# Editing a minibinder against a Coriobacteriales DUF1963 protein

The target, a DUF1963 domain-containing protein from Coriobacteriales: MPMHYCVAVIRPKEGPLSLASILAPFCGDPDLAALGGAVPEFQEDEDANFDDEAQAKGYWYNPDAHWDWWEEGGRWEGLWGYDLAPIPLADLPDPETYEPTEAEERAIRLDYESLLAKIERHGESRERKRPKSFDDFRRTHIRFRECAEPYAYVDADGSWVEGGVPFWDYVRSLPKDDFTVDVVDCHC

The starting 66-residue minibinder: RKMTDEETAKMLAEVVEDRLNDPNSTVSDEQVLAILERKFEKMRNSPKPAAAIERIIAKLARRASQ

The two are predicted to dock like this:
Amino acid sequence: MPMHYCVAVIRPKEGPLSLASILAPFCGDPDLAALGGAVPEFQEDEDANFDDEAQAKGYWYNPDAHWDWWEEGGRWEGLWGYDLAPIPLADLPDPETYEPTEAEERAIRLDYESLLAKIERHGESRERKRPKSFDDFRRTHIRFRECAEPYAYVDADGSWVEGGVPFWDYVRSLPKDDFTVDVVDCHC
Amino acid sequence: RKMTDEETAKMLAEVVEDRLNDPNSTVSDEQVLAILERKFEKMRNSPKPAAAIERIIAKLARRASQ
């Protein structure tokens, strides 16, 4: 089953590199990865063809591979308002200060009431727990919907970040006038 | 799904163009050419993508002669 995951790509507004170039070092295809500056490695394998460059049976691979296909937006089109054009950092939401619209506020309250009704009818479960308050539910809803984090991001230096500095902390650390974000749907 | 040979050739062209215009690139023209020639051979059974790669190689050759 193919896996899809959300990747945010942070880059300078005036930088020379396309998304393709920024993402190339993380490609499963070792040739494309090498064009992006990655260093493929050779894995010996008695069942593989003889490789003239390595002088052994085996194959080249990218140890920094994270994707074998990607597209702008995809399953995450609309995240933070992404419409297949770079989002200025200044236009990203901030989970610490985000103010839902009136329509969003109504939707959050309806979801809260629906959850409470399900709990009254069916009781709590591992997946369905009573929130401490509406304010707590609302904060969590914003963190997982309107201000959702990507699975990983490529930082301004071109590094793939997965499990390191949290995305919103990294974004907050940057001069907001100098960078943009693209939302990318990666597959592996 | 994986990229088709056509999608791969298109992305290779874009990455090569960016690299050639990037003064901070750490990948030399010789390395780029070697990679492209290897990829061209791997795609020999896909005439359109292979021809696209061959055009990129020709562009590099013209650039080197200037």
């Amino acid at each position: 089953m193919p896996m899809h995951y959300c990747v945010a790509v942070i880059r300078p507004k005036e930088g020379p590199l396309s998304l393709a170039s920024i993402l190339a070092p993380f490609c499963g295809d070792p040739d494309l990865a090498a064009l992006g500056g990655a260093v493929p490695e050779f894995q010996e394998d008695e069942d593989a063809n003889f490789d003239d460059e390595a002088q052994a049976k085996g194959y080249w691979y990218n140890p920094d591979a994270h994707w074998d296909w990607w597209e702008e937006g995809g399953r995450w089109e609309g995240l933070w308002g992404y419409d297949l054009a770079p989002i200025p950092l200044a236009d990203l939401p901030d989970p610490e200060t985000y103010e839902p619209t009136e329509a969003e506020e109504r939707a959050i309250r309806l979801d809260y009431e629906s959850l409470l009704a399900k709990i009254e009818r069916h009781g709590e479960s591992r997946e369905r727990k009573r929130p401490k308050s509406f304010d707590d539910f609302r904060r969590t809803h914003i963190r997982f919907r309107e201000c959702a984090e990507p699975y990983a991001y490529v930082d301004a230096d071109g590094s793939w970040v997965e499990g390191g500095v949290p995305f919103w902390d990294y974004v907050r650390s940057l001069p907001k006038d100098d960078f943009t974000v693209d939302v990318v749907d990666c597959h592996c | 799904r994986k990229m088709t040979d056509e999608e791969t050739a298109k992305m290779l062209a874009e990455v090569v163009e960016d690299r050639l215009n990037d003064p901070n690139s750490t990948v030399s023209d010789e390395q780029v050419l070697a990679i492209l020639e290897r990829k061209f051979e791997k795609m020999r059974n896909s005439p359109k993508p292979a021809a696209a790669i061959e055009r990129i190689i020709a562009k590099l050759a013209r650039r080197a002669s200037q």

The site on the target combined a largely nonpolar helical surface (A20, A24, L32, A34, L35) with three tryptophans (W67, W69, W70). Its polar features included S18, S21 and the acidic pair D29 and D31. The binder met it with its N-terminal tail and first two helices. Every structure and binding effect described here was computed, not measured.

## T8->L and M11->F

In the binder's first helix, T8 only grazed target D29, while M11 lay against L32, W67 and W70. This mutant gave a predicted gain and became the working design. L8 packed on target L32, and F11 spanned A20, A24, L32 and W67. The added nonpolar bulk probably covered this surface better, though neither edit can be credited alone.

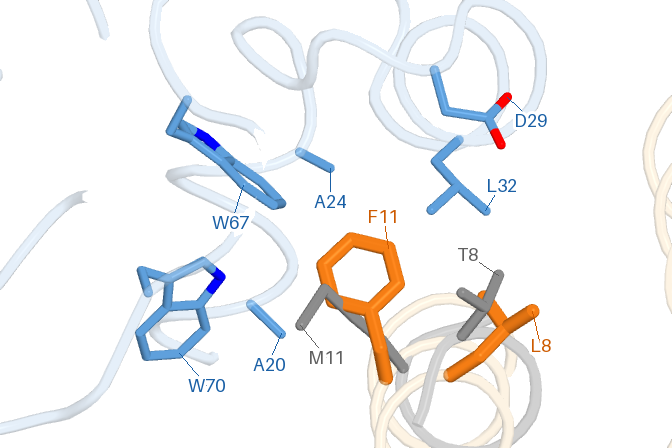
T8->L and M11->F near target A20, A24, L32 and W67, with old side chains gray, new ones orange and target residues blue. Throughout, dashed lines are the polar contacts of just the one model drawn; a bond that most other predictions lack is treated as absent in the text.

## V15->R and K39->Q

Binder V15 sat on target A20 and L35, and K39, in the second helix, formed salt bridges with D29 and D31. The predicted loss was large. No reliable pose emerged, so one can only infer a cost from putting charge on a nonpolar patch or removing it beside two carboxylates.

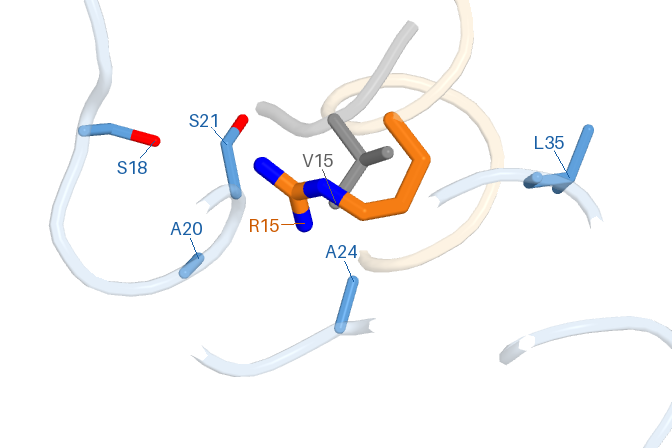
V15->R beside target A20, S21, A24 and L35.

## L8->T, V15->I and K59->R

Binder L8 rested on target L32 and V15 on A20 and L35, while K59, in the third helix, had no lasting contact. Together the edits produced a predicted loss. I15 additionally reached target A24, but binder F11 lost that contact, and T8 scarcely met L32. R59 stayed uninvolved. Thinner packing at position 8 or competition for A24 could have been responsible.

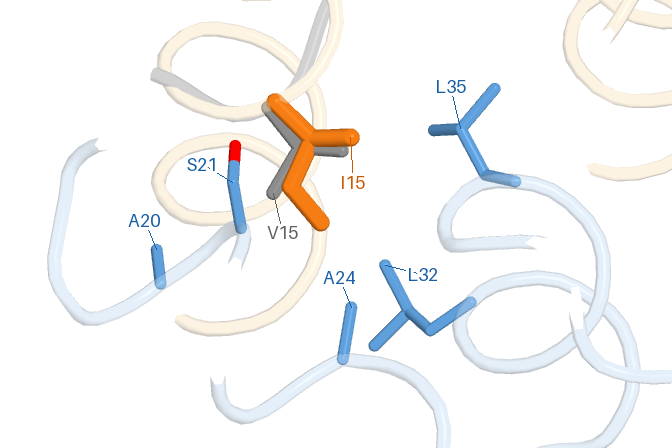
V15->I among target A20, A24, L32 and L35.

## R1->Q, L8->M and E14->Y

Binder R1 lay on target W69 and made a backbone hydrogen bond with H187; L8 touched L32, and E14 touched A20. A predicted loss followed. Q1 only brushed target D68 and W69, M8 met D29 and L32, and Y14 stayed on A20. Binder F11 again left A24, but the contacts did not single out a cause.

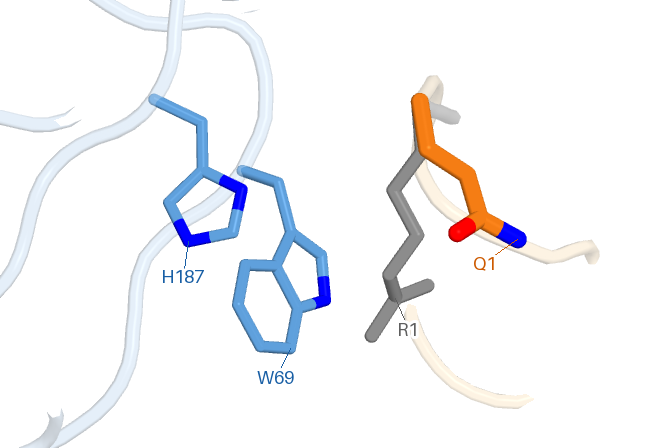
R1->Q near target W69 and H187.

## F11->I and R19->L

Binder F11 bridged target A20, A24, L32 and W67, whereas R19 had no persistent partner. The pair registered a predicted loss. L19 found target L35, but I11 kept only L32. A short, branched side chain probably could not cover what the ring had.

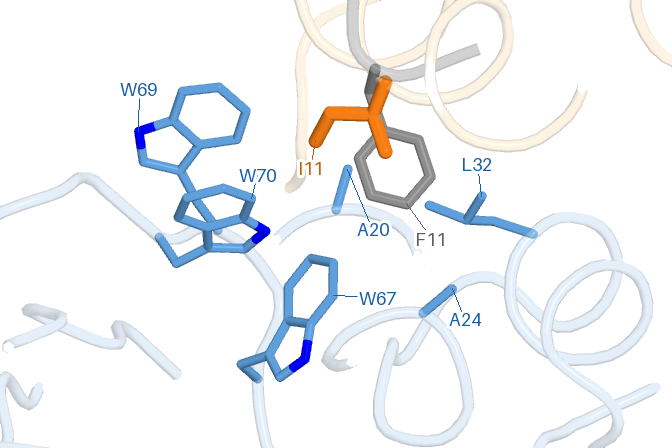
F11->I amid target A20, A24, L32 and W67.

## E7->Y, L12->V and D18->Y

Binder E7 hydrogen-bonded to target W69, and L12 packed on L32. D18 lay against L17 and S21 and hydrogen-bonded to both serines and the S18 backbone. This combination brought a large predicted loss. Y7 packed on target W69 and bonded to the W70 backbone, and V12 shifted to L35. Y18 kept its packing but none of the hydrogen bonds, plausibly the main cost, since a phenol cannot reproduce a compact carboxylate's geometry.

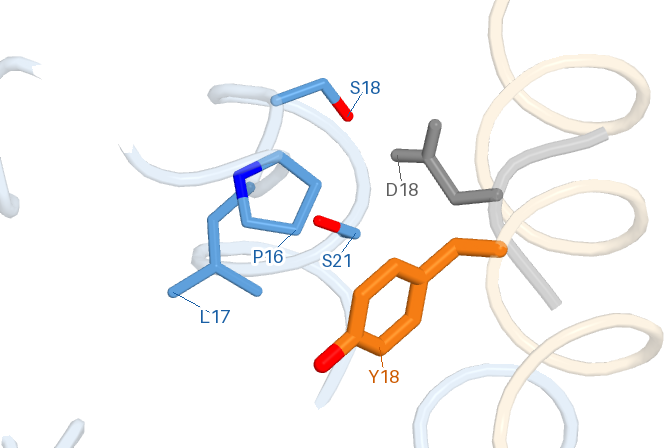
D18->Y beside target L17, S18 and S21.

## R1->A, E7->W and V27->I

Binder R1 contacted target W69 and H187, E7 bonded to W69, and the loop residue V27 skimmed A34, L35 and G37. The result was a predicted gain, and all three edits entered the working design. W7 packed on all three target tryptophans and hydrogen-bonded to the W70 backbone, while I27 settled on A34 and L35. A1 made little contact, and binder F11 added W70. The indole, offering both a broad face and a hydrogen-bond donor, was a likely contributor, although it was not tested alone.

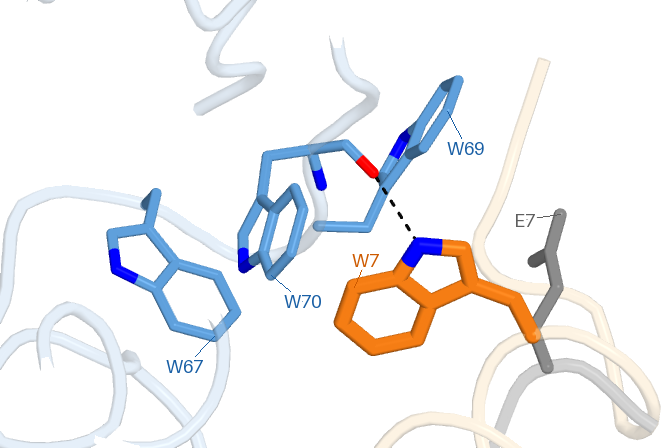
E7->W against target W67, W69 and W70.

## V15->R and K39->Q with W7 present

In the new working design, binder V15 still covered target A20 and L35, and K39 still paired with D29 and D31. The substitutions led to a predicted loss. This time there was a pose to inspect: R15 left target A20 and hydrogen-bonded to S21 and the L35 backbone, while Q39 lay on L32. Binder K42 picked up D29, but the new polar contacts apparently did not replace the valine's packing and K39's salt bridges.

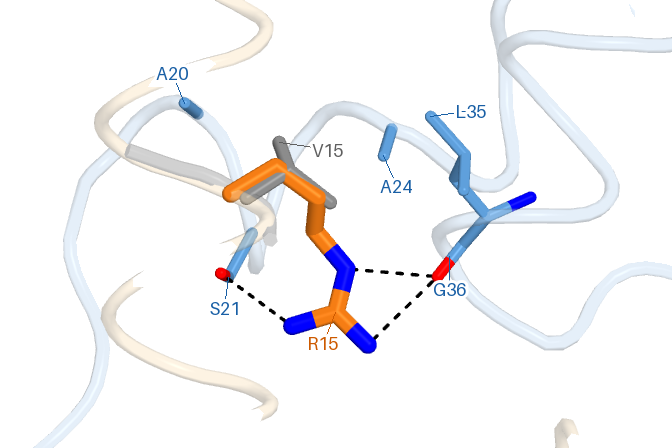
V15->R near target A20, S21, L35 and G36.

## A1->R and T26->P

Binder A1 lightly touched target W69 and H187, and T26, in a loop, had no regular contact. Predicted binding was essentially unchanged, and neither edit was kept. R1 only grazed target H187, P26 met G37, and binder L12 lost L32. Both edited positions seemed peripheral.

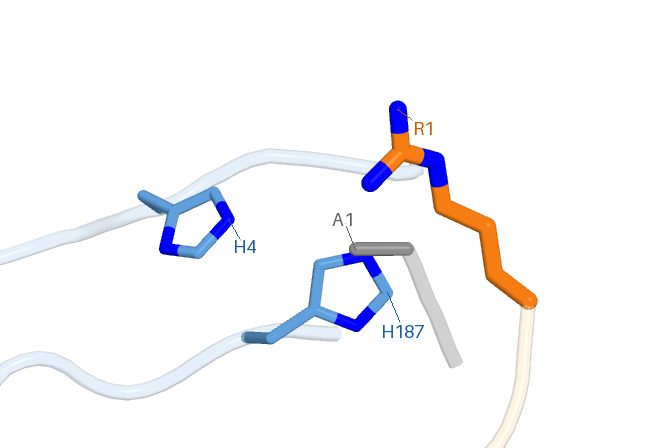
A1->R near target H4 and H187, with the old binder superimposed on the new pose.

## A1->R and K59->Q

Binder A1 again began at the fringe of target W69 and H187, with K59 making no sustained contact. There was no appreciable predicted gain or loss. R1 packed on target W69, Q59 found no partner, and binder F11 lost W70. With W7 already on W69, an arginine there probably added little.

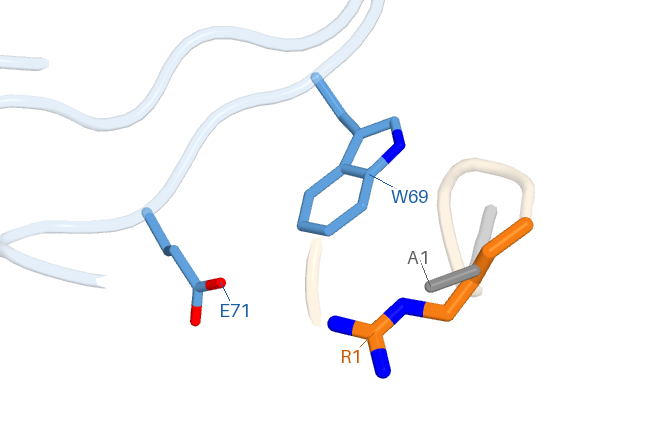
A1->R near target W69 and E71.

## V15->A and D18->P

Binder V15 covered target A20 and L35, and D18 held the hydrogen bonds to S18 and S21. Here the calculation returned a predicted loss. A15 reached only A20, P18 had no stable contact, and binder F11 lost A20, W67 and W70. Proline lacks the carboxylate and can distort a helix, which may have unsettled the neighboring packing.

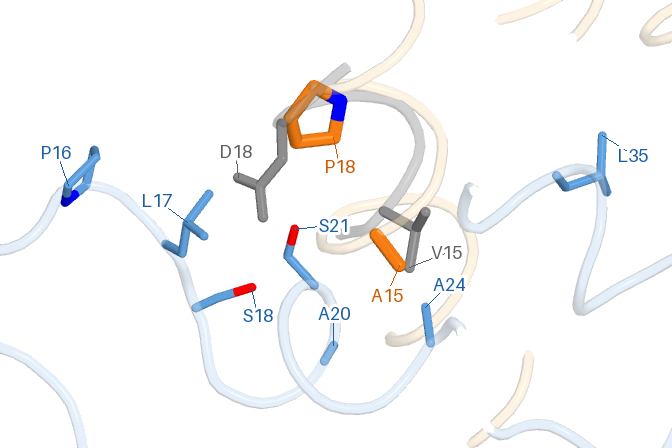
V15->A and D18->P facing target S18, A20, S21 and L35.

## F11->Y, I35->E and R38->G

Binder F11 touched target A20, A24, L32, W67 and W70. In the second helix, I35 packed on D31 and L35, and R38 formed a salt bridge with D31. The mutant suffered a large predicted loss. Y11 lost target L32, E35 hardly touched A34 and L35, and G38 contacted nothing consistently. Binder K39 also let go of D31. Adding an acid and removing a base near that aspartate was probably unfavorable, and glycine may have loosened the helix.

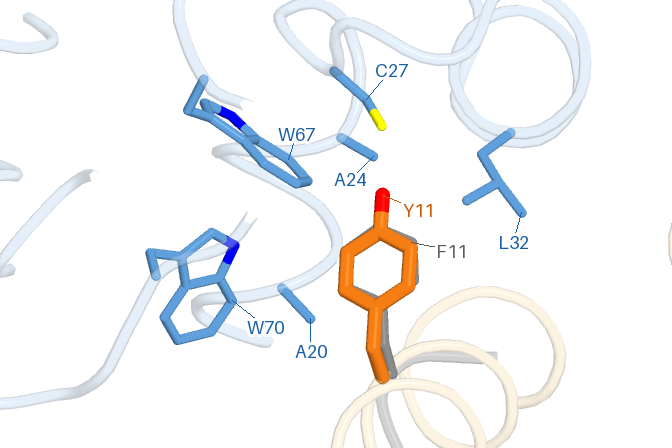
F11->Y among target A20, A24, L32, W67 and W70.

## M3->F, L8->I and K39->R

Binder M3, in the tail, lay on target L32 and W69, L8 on L32, and K39 paired with D29 and D31. These fairly conservative edits gave a predicted loss. F3 kept the same partners, but I8 nearly lost L32 and R39 bridged only to D29. Shape evidently mattered as well as chemical class, though the cost could not be assigned to one edit.

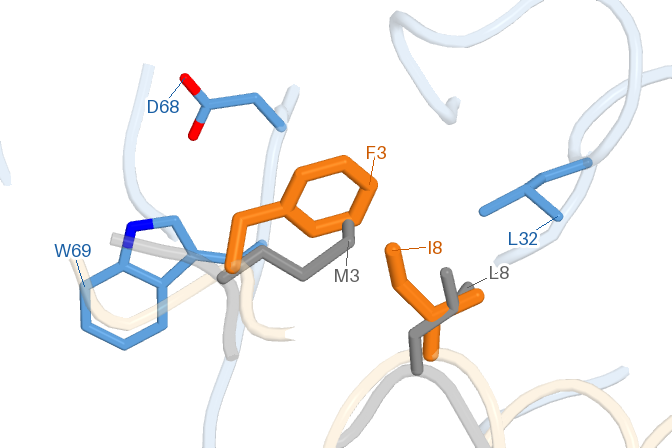
M3->F and L8->I beside target L32 and W69.

## L8->W and R38->H

Binder L8 packed on target L32, and R38 paired with D31. A large predicted loss resulted. W8 reached target L32 and W67, but binder W7 lost W67 and W69, suggesting that the two indoles competed for room. H38, shorter and mostly uncharged, only grazed D31.

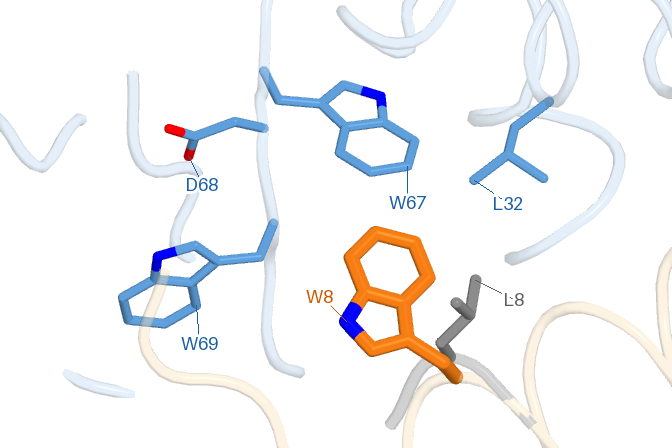
L8->W near target L32, W67 and W69.

## K2->P, D18->E and R38->Y

Binder K2 brushed target W69, D18 bonded to S18 and S21, and R38 paired with D31. The outcome was a large predicted loss. P2 remained marginal and E18 preserved the hydrogen bonds, whereas Y38 made only glancing contact with D31. The missing salt bridge was the likeliest cause, as every mutant replacing R38 showed a large predicted loss, though always alongside other edits.

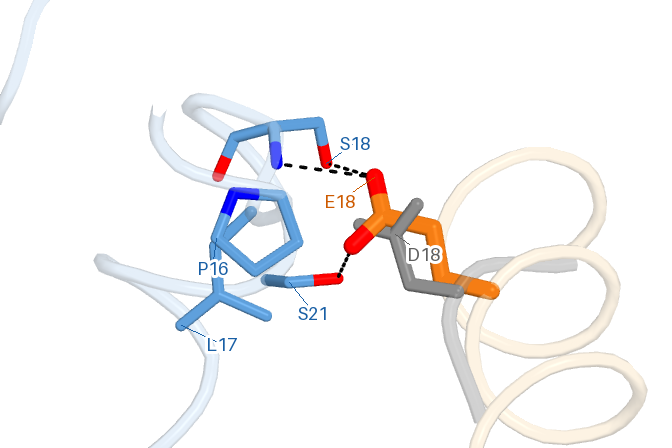
D18->E beside target L17, S18 and S21.

## What the predictions favor

The best design overall carried R1->A, E7->W, T8->L, M11->F and V27->I, with a predicted gain over the start and a confidently modelled interface.

Its sequence: AKMTDEWLAKFLAEVVEDRLNDPNSTISDEQVLAILERKFEKMRNSPKPAAAIERIIAKLARRASQ

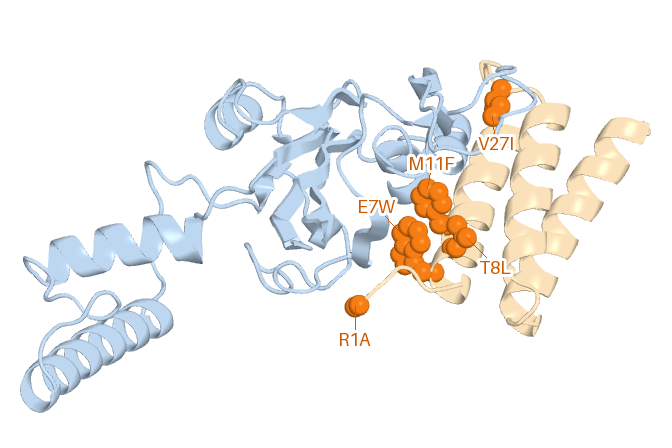
The final complex, with the target pale blue, the binder pale orange and the changed side chains as orange spheres.

The predictions favored a nonpolar center with polar anchors at its edges. On the binder, that meant tryptophan at 7 against the target's three tryptophans, phenylalanine at 11 spanning A20 to W70, leucine at 8 on L32, and valine at 15 on A20 and L35. Binder I27, V32 and I35 completed the cover of target L35. The anchors were binder D18, hydrogen-bonded to target S18 and S21, and binder R38 and K39, paired with the D29 and D31 acidic patch.

Binder positions 1, 26 and 59 appeared tolerant of the edits tried. The changes to avoid, judging from mutants that each combined several edits, were losing the positive charge at 38 or 39, removing the carboxylate at 18, introducing charge at 15 or 35, shrinking F11, and crowding W7 with a second indole at 8.